# Nanobody design against a leucine-rich repeat and calponin homology domain-containing protein 1-like from Neoptera

Target sequence: MAVLTNMNLTSQSQVHLARSLERILEEAHLSGELNLSGRKLKDFPNSGGKYDLSDSVIVDLSKNRFIELPLEITNFWSLERLSCHHNNIKSVPDSVLFLQSLIYLDLS

Starting nanobody, numbered sequentially along the chain: QVQLVESGGGLVQAGGSLRLSCAASGFLASSAILAWYRQAPGKEREWVAAIRRKNGETKYADSVKGRFTISRDNAKNTVYLQMNSLKPEDTAVYYCYVPNDKEYWGQGTQVTVSA

Predicted complex (target, then binder):
Amino acid sequence: MAVLTNMNLTSQSQVHLARSLERILEEAHLSGELNLSGRKLKDFPNSGGKYDLSDSVIVDLSKNRFIELPLEITNFWSLERLSCHHNNIKSVPDSVLFLQSLIYLDLS
Amino acid sequence: QVQLVESGGGLVQAGGSLRLSCAASGFLASSAILAWYRQAPGKEREWVAAIRRKNGETKYADSVKGRFTISRDNAKNTVYLQMNSLKPEDTAVYYCYVPNDKEYWGQGTQVTVSA
Repeated sequence: MAVLTNMNLTSQSQVHLARSLERILEEAHLSGELNLSGRKLKDFPNSGGKYDLSDSVIVDLSKNRFIELPLEITNFWSLERLSCHHNNIKSVPDSVLFLQSLIYLDLS
Repeated sequence: QVQLVESGGGLVQAGGSLRLSCAASGFLASSAILAWYRQAPGKEREWVAAIRRKNGETKYADSVKGRFTISRDNAKNTVYLQMNSLKPEDTAVYYCYVPNDKEYWGQGTQVTVSA
């Protein structure tokens, strides 16, 4: 392992961030509550679909860098509360209409 | 990458029935949703029904509940809309829709319900 001190700082930060996201997704799969607030995200972070999040009830995407509501959200048919404030949302997919359980929506 | 082809539209008298089909080609994720929308002249496109591919769960717009039934055949990547008890207000172009890696729309099939 070359440059251990620098790699440890960078690797430790990347490992911590990746583990933290994986833990958040795993807990959301089990609880139905997904909190991704304040993570500088541009894309929904469930690459490869390791966790089935489609039964999520509460989702917080606030304080990120999304320019459109992710299409993945439109598959969350049990979703009741969606927060997406403090992003740069410029478009919402037509399929947002599928979210018939939605009682709270914040896109400000 | 996904192509959608609707068929089954036509002219029918009020109270009649039609069955629409939408064949999808290309890759569809197991969590994908397949849906029908419609657009009457001078109106905005409106959602009609949707089915979740993974478990067959369905949702319907209030205006069609009890009259329309959405179904799917995953082996053929095809979605159907059985429309019963048709009314003149059901007259529209019906579109197949799939939110996949992006939003895919078919070209539409005309349904005309005469009084």

All structures and effects on binding described here are computed predictions, not measurements.

## P99M/E103L

The double substitution P99M/E103L ranks worse than the starting design. In the binder's CDR3, Pro99 rests against target Ser95 and Glu103 against target Leu71, both helical residues. The mutant cannot be placed reliably on the target. It gives up a rigid ring and a charge together, so neither change can be blamed alone.

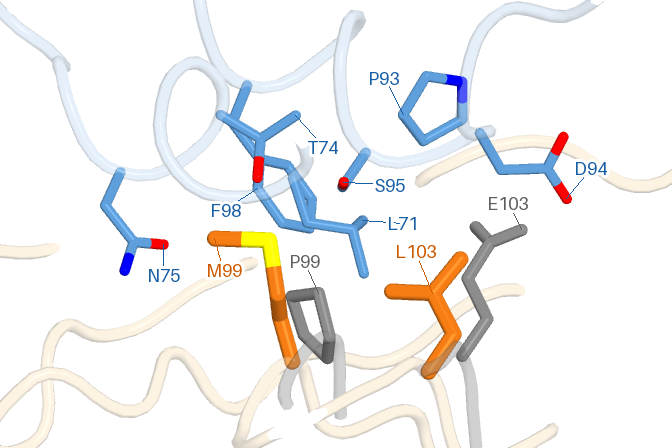
P99M/E103L laid onto the earlier pose near target Leu71 and Ser95, with old side chains gray, new ones orange and target residues blue. Throughout, dashed lines are the polar contacts of just the one model drawn; the text follows the consensus of the predictions, so the two can differ.

## E103I

E103I is a predicted loss. Isoleucine looks a natural partner for target Leu71, yet the binding mode becomes uncertain. Perhaps the site is exposed enough to suit glutamate, which can lay its methylenes on the leucine while keeping its charge in water.

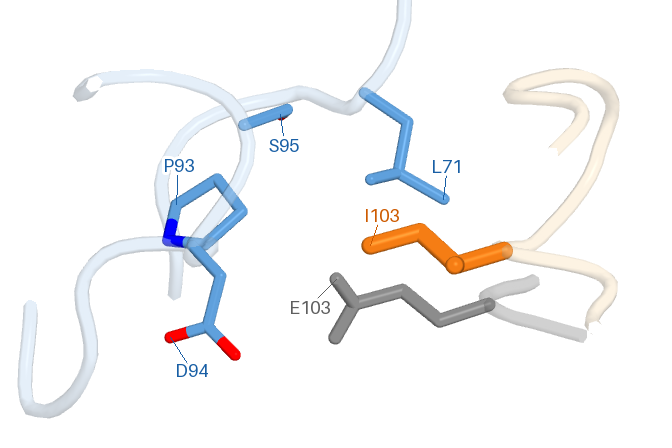
E103I with target Leu71, Pro93, Asp94 and Ser95.

## I51P

I51P scores far below the starting design. Ile51 in CDR2 only grazes target Trp77, but its neighbors Ala50 and Arg52 both lie against that ring. The mutant has no dependable pose, plausibly because proline removes a backbone NH and distorts the strand carrying them.

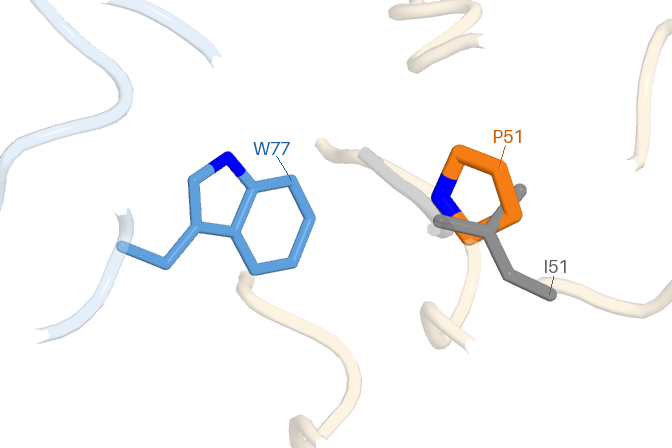
I51P laid onto the earlier pose beside target Trp77.

## A50I

With A50I the ranking is essentially unchanged, and alanine stays. Isoleucine meets target Trp77 and Phe98 just as alanine does. Elsewhere the binder gains contacts with target Thr74 and Asn75, while its Arg52 loses the salt bridge to target Asp55, so the changes may cancel.

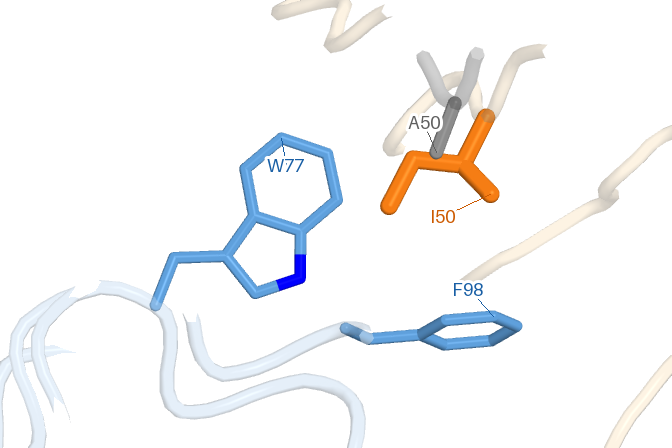
A50I with target Trp77 and Phe98.

## R52D/P99L

R52D/P99L brings a large predicted loss, and its placement is unreliable. Binder Arg52 normally pairs with target Asp55, hydrogen-bonds to the Ser54 backbone and leans on Trp77. Aspartate would bring a negative charge to an acidic loop, which is a likely problem, but the Pro99 ring at target Ser95 is also gone and may contribute.

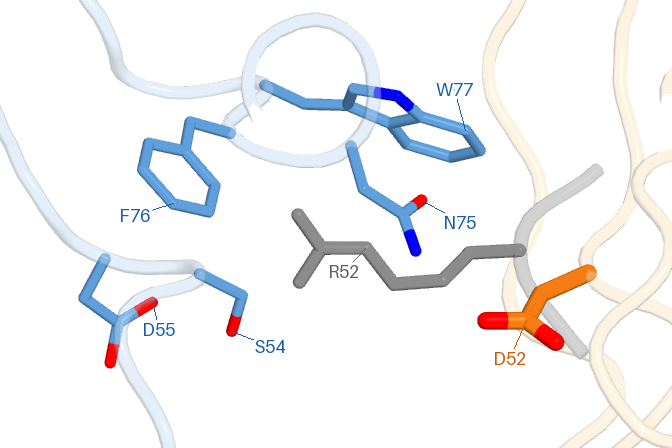
The R52D substitution with target Ser54, Asp55 and Trp77.

## E57D

E57D ranks level with the starting design and is not kept. This CDR2 residue touches target Trp77 as either glutamate or aspartate, so the extra methylene appears dispensable.

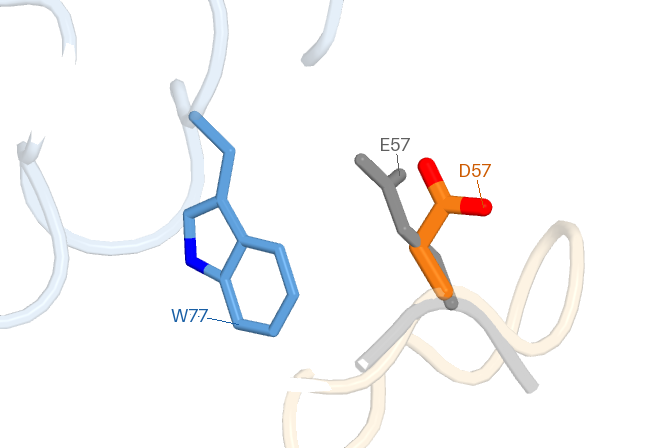
E57D beside target Trp77.

## E57S

E57S ranks worse. Where either acid sits against target Trp77, serine leaves the complex poorly defined. It is both smaller and neutral, and either property could matter.

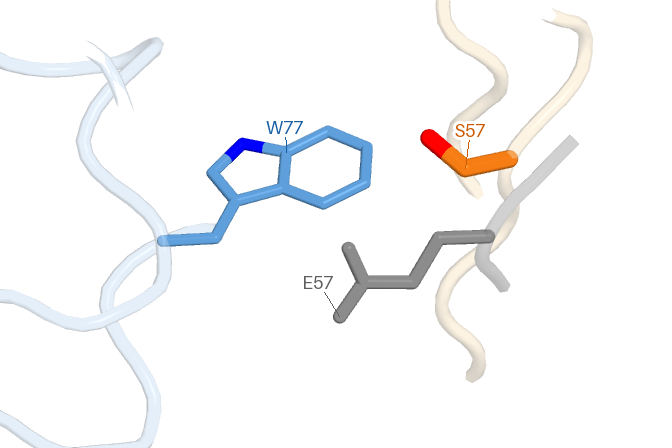
E57S beside target Trp77.

## E57L

E57L falls far below the starting design, again without a trustworthy pose. Leucine has ample bulk to reach target Trp77, so the series points to the carboxylate as the useful feature. Glu57 has no salt bridge to the target; it may instead help organize the binder's basic CDR2 residues, though the contacts do not establish that.

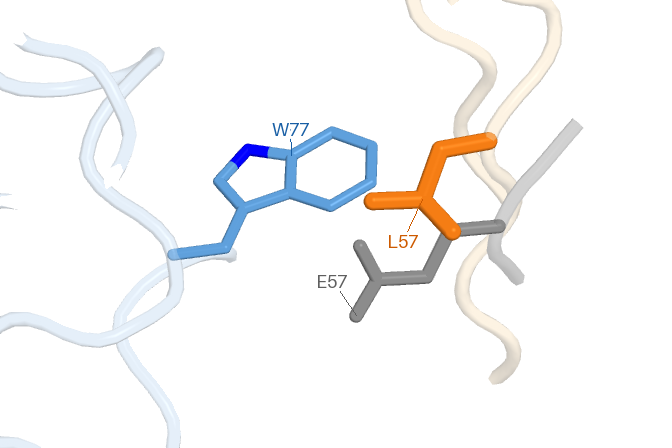
E57L beside target Trp77.

## K102V

K102V makes no appreciable difference to the ranking, and lysine is retained. Both side chains only skim target Leu71, suggesting that this CDR3 position is too peripheral for a hydrophobic residue to help.

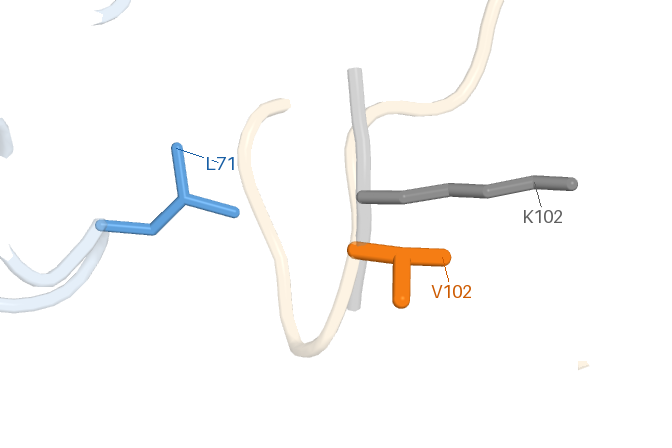
K102V near target Leu71.

## R52Y

R52Y is a large predicted loss, with no well-defined binding mode. Tyrosine could in principle stack on target Trp77, but it cannot replace the salt bridge to Asp55. With Arg52 now changed alone, the likely lesson is that this loop calls for a long, positively charged hydrogen-bond donor.

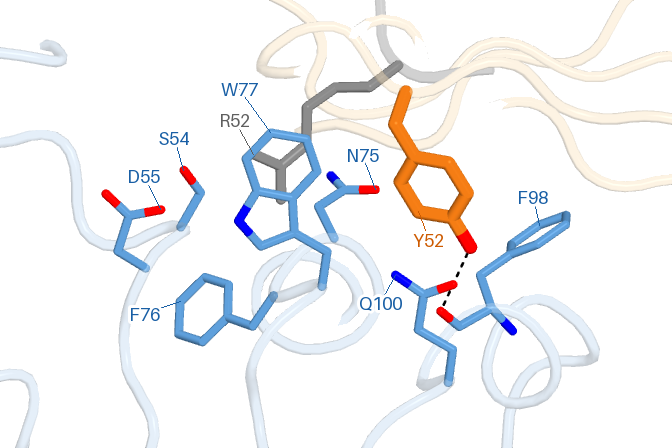
R52Y with target Ser54, Asp55 and Trp77.

## N100Q

N100Q scores above the starting design and becomes the best design so far. The binder's Asn100 in CDR3 just brushes target Leu71, and the longer glutamine brushes Glu72 as well. Such faint contacts do not really explain the gain.

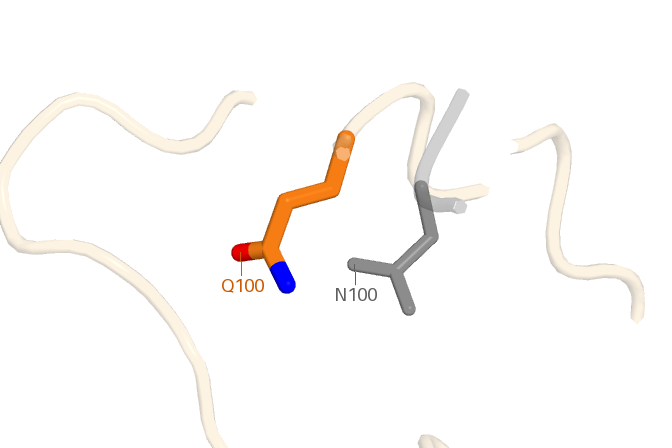
N100Q, with no target residue close enough to be drawn.

## S31G

Added to N100Q, S31G ranks better and is carried forward. Ser31 in CDR1 makes a backbone hydrogen bond with target Asn75, whereas glycine only lightly touches Asp52, Ser54 and Asn75. Binder Pro99 now forms a backbone hydrogen bond with Asn75.

The binder also gives up Tyr37 packing and an Arg45 salt bridge at target Asp94, along with the Tyr97 hydrogen bond to Ser95. Glycine's small size and flexibility may let the binder settle more comfortably around Asn75.

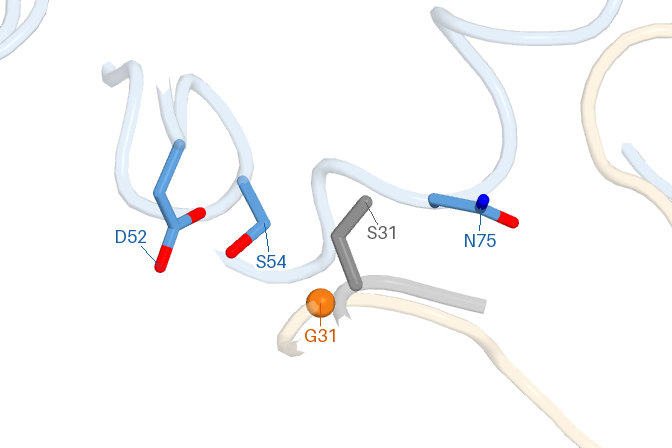
S31G with target Asp52, Ser54 and Asn75.

## G31L

G31L ranks far worse than the best design so far. Leucine makes only glancing contact with target Gly49 and Asn75. Binder Ala35 gains contact with target Phe98 and Tyr37 with Asp94, but Arg52 loses its hydrogen bonds and packing at target Ser54. Since glycine outranks serine and leucine alike, bulk here probably pushes the binder off that loop.

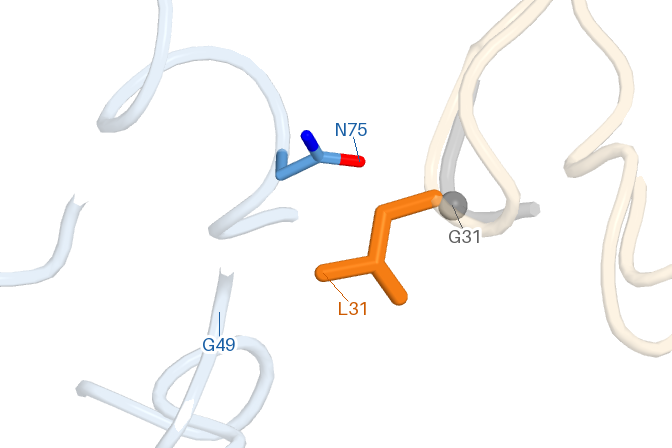
G31L near target Gly49 and Asn75, with the old binder laid onto the new pose.

## I33V

I33V gives a predicted gain and joins S31G/N100Q. This CDR1 residue nestles against target Asn75, Trp77 and Phe98 both before and after. Valine keeps the branched, hydrophobic character with one carbon fewer and may fit more easily, but the unchanged contacts leave the cause open.

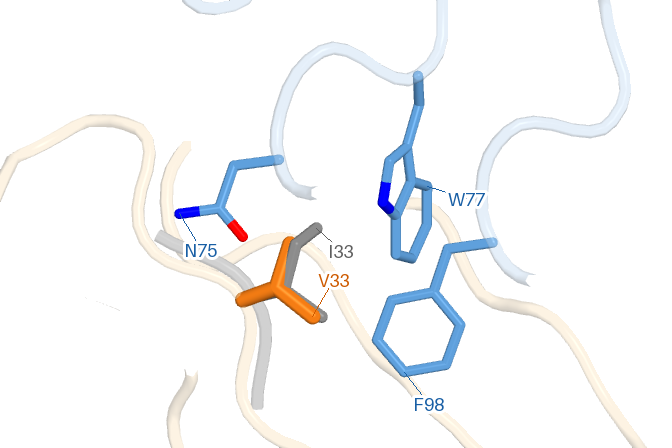
I33V with target Asn75, Trp77 and Phe98.

## F27Y

F27Y scores on a par with the best design so far and is left out. Phe27 in CDR1 lies against target Gly48, and tyrosine hydrogen-bonds to that residue's backbone instead. A bond at the rim may simply replace one to water.

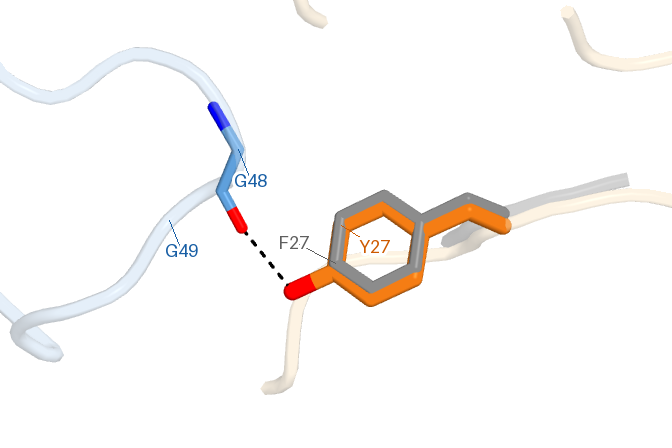
F27Y with target Gly48 and Gly49.

## A50H

A50H ranks worse, and the pose shifts. Alanine contacts target Trp77 and Phe98; histidine leaves Trp77 to lie against Leu97 and Phe98 and hydrogen-bond to the target's Gln100. Binder Arg52 finds the backbone of target Thr74 and Phe98, and Lys54 reaches Trp77. However, binder Val33 loses Asn75 and Trp77, and Tyr37 loses its hydrogen bond to Asp94. As isoleucine is tolerated here, the ring's shape or polarity seems a likelier cause than size alone.

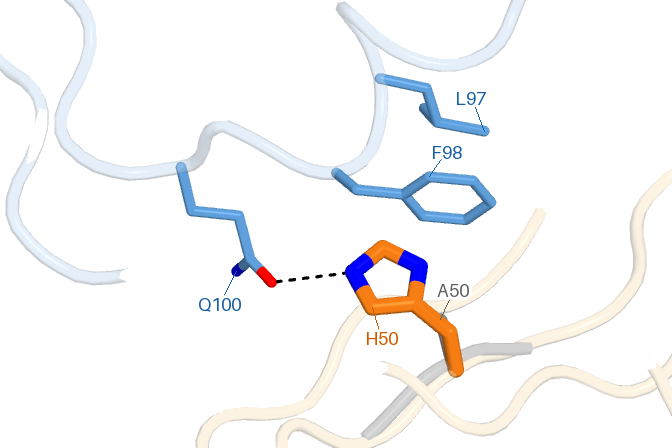
A50H with target Leu97, Phe98 and Gln100, the old binder laid onto the new pose.

## R53L/K59I

R53L/K59I scores above the best design so far, and both CDR2 substitutions are kept. Position 53 makes no consistent target contact as arginine or leucine. Lys59 lies along target Trp77, Phe98 and Gln100 and hydrogen-bonds to the last; isoleucine keeps the packing without that bond. Binder Ala35 and Tyr97 gain contact with Phe98, and Ser30 with target Asp52. A nonpolar residue plausibly suits the aromatic patch better than lysine, but the credit cannot be divided between the substitutions.

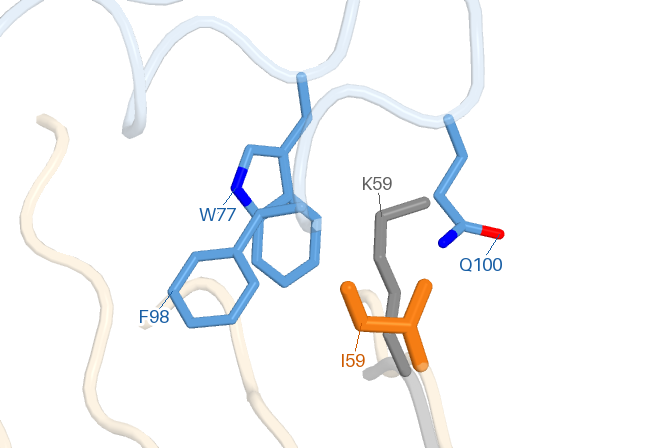
The K59I substitution with target Trp77, Phe98 and Gln100.

## The final design

The best design overall is S31G/I33V/R53L/K59I/N100Q, which ranks far better than the start and has a confidently predicted interface.

Final sequence: QVQLVESGGGLVQAGGSLRLSCAASGFLASGAVLAWYRQAPGKEREWVAAIRLKNGETIYADSVKGRFTISRDNAKNTVYLQMNSLKPEDTAVYYCYVPQDKEYWGQGTQVTVSA

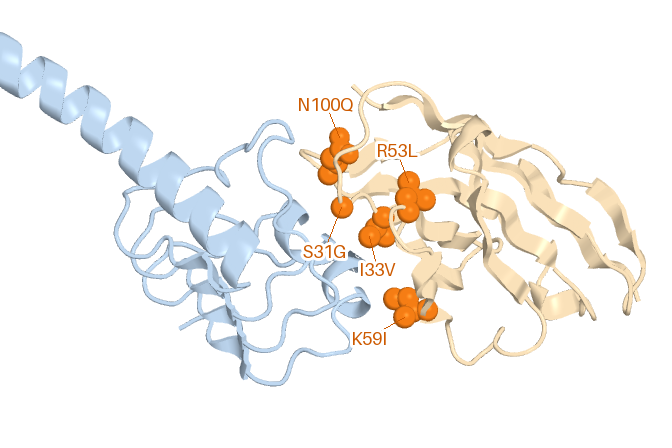
The final complex, with the target pale blue, the binder pale orange and side chains that differ from the start as orange spheres.

## What the target wants from a binder

The predictions favor a close, largely nonpolar fit around target Trp77 and Phe98. Binder Val33, Ala50 and Ile59 meet both rings, while Ala35, Trp47 and Tyr97 help enclose Phe98. Valine is preferred to isoleucine at 33, and position 50 accepts alanine or isoleucine. An acid, either glutamate or aspartate, is favored at 57 beside Trp77.

The target's Asp52–Ser54–Asp55 loop is best met with positive charge and hydrogen-bond donors. Binder Arg52 supplies both, as does Lys54, although the latter is untested by substitution. Glycine at 31 appears to leave room for this approach.

Along the target's helices, binder Tyr37 hydrogen-bonds to Asp94, Pro99 contacts Asn75 and Ser95, and Glu103 lies against Leu71. Glutamine is favored over asparagine at binder position 100, for unclear reasons.

The predictions argue against bulk at 31, histidine at 50, proline at 51, replacing Arg52, neutral residues at 57 and a hydrophobic replacement for Glu103. Changes at the rim, at 27 and 102, bring no predicted benefit.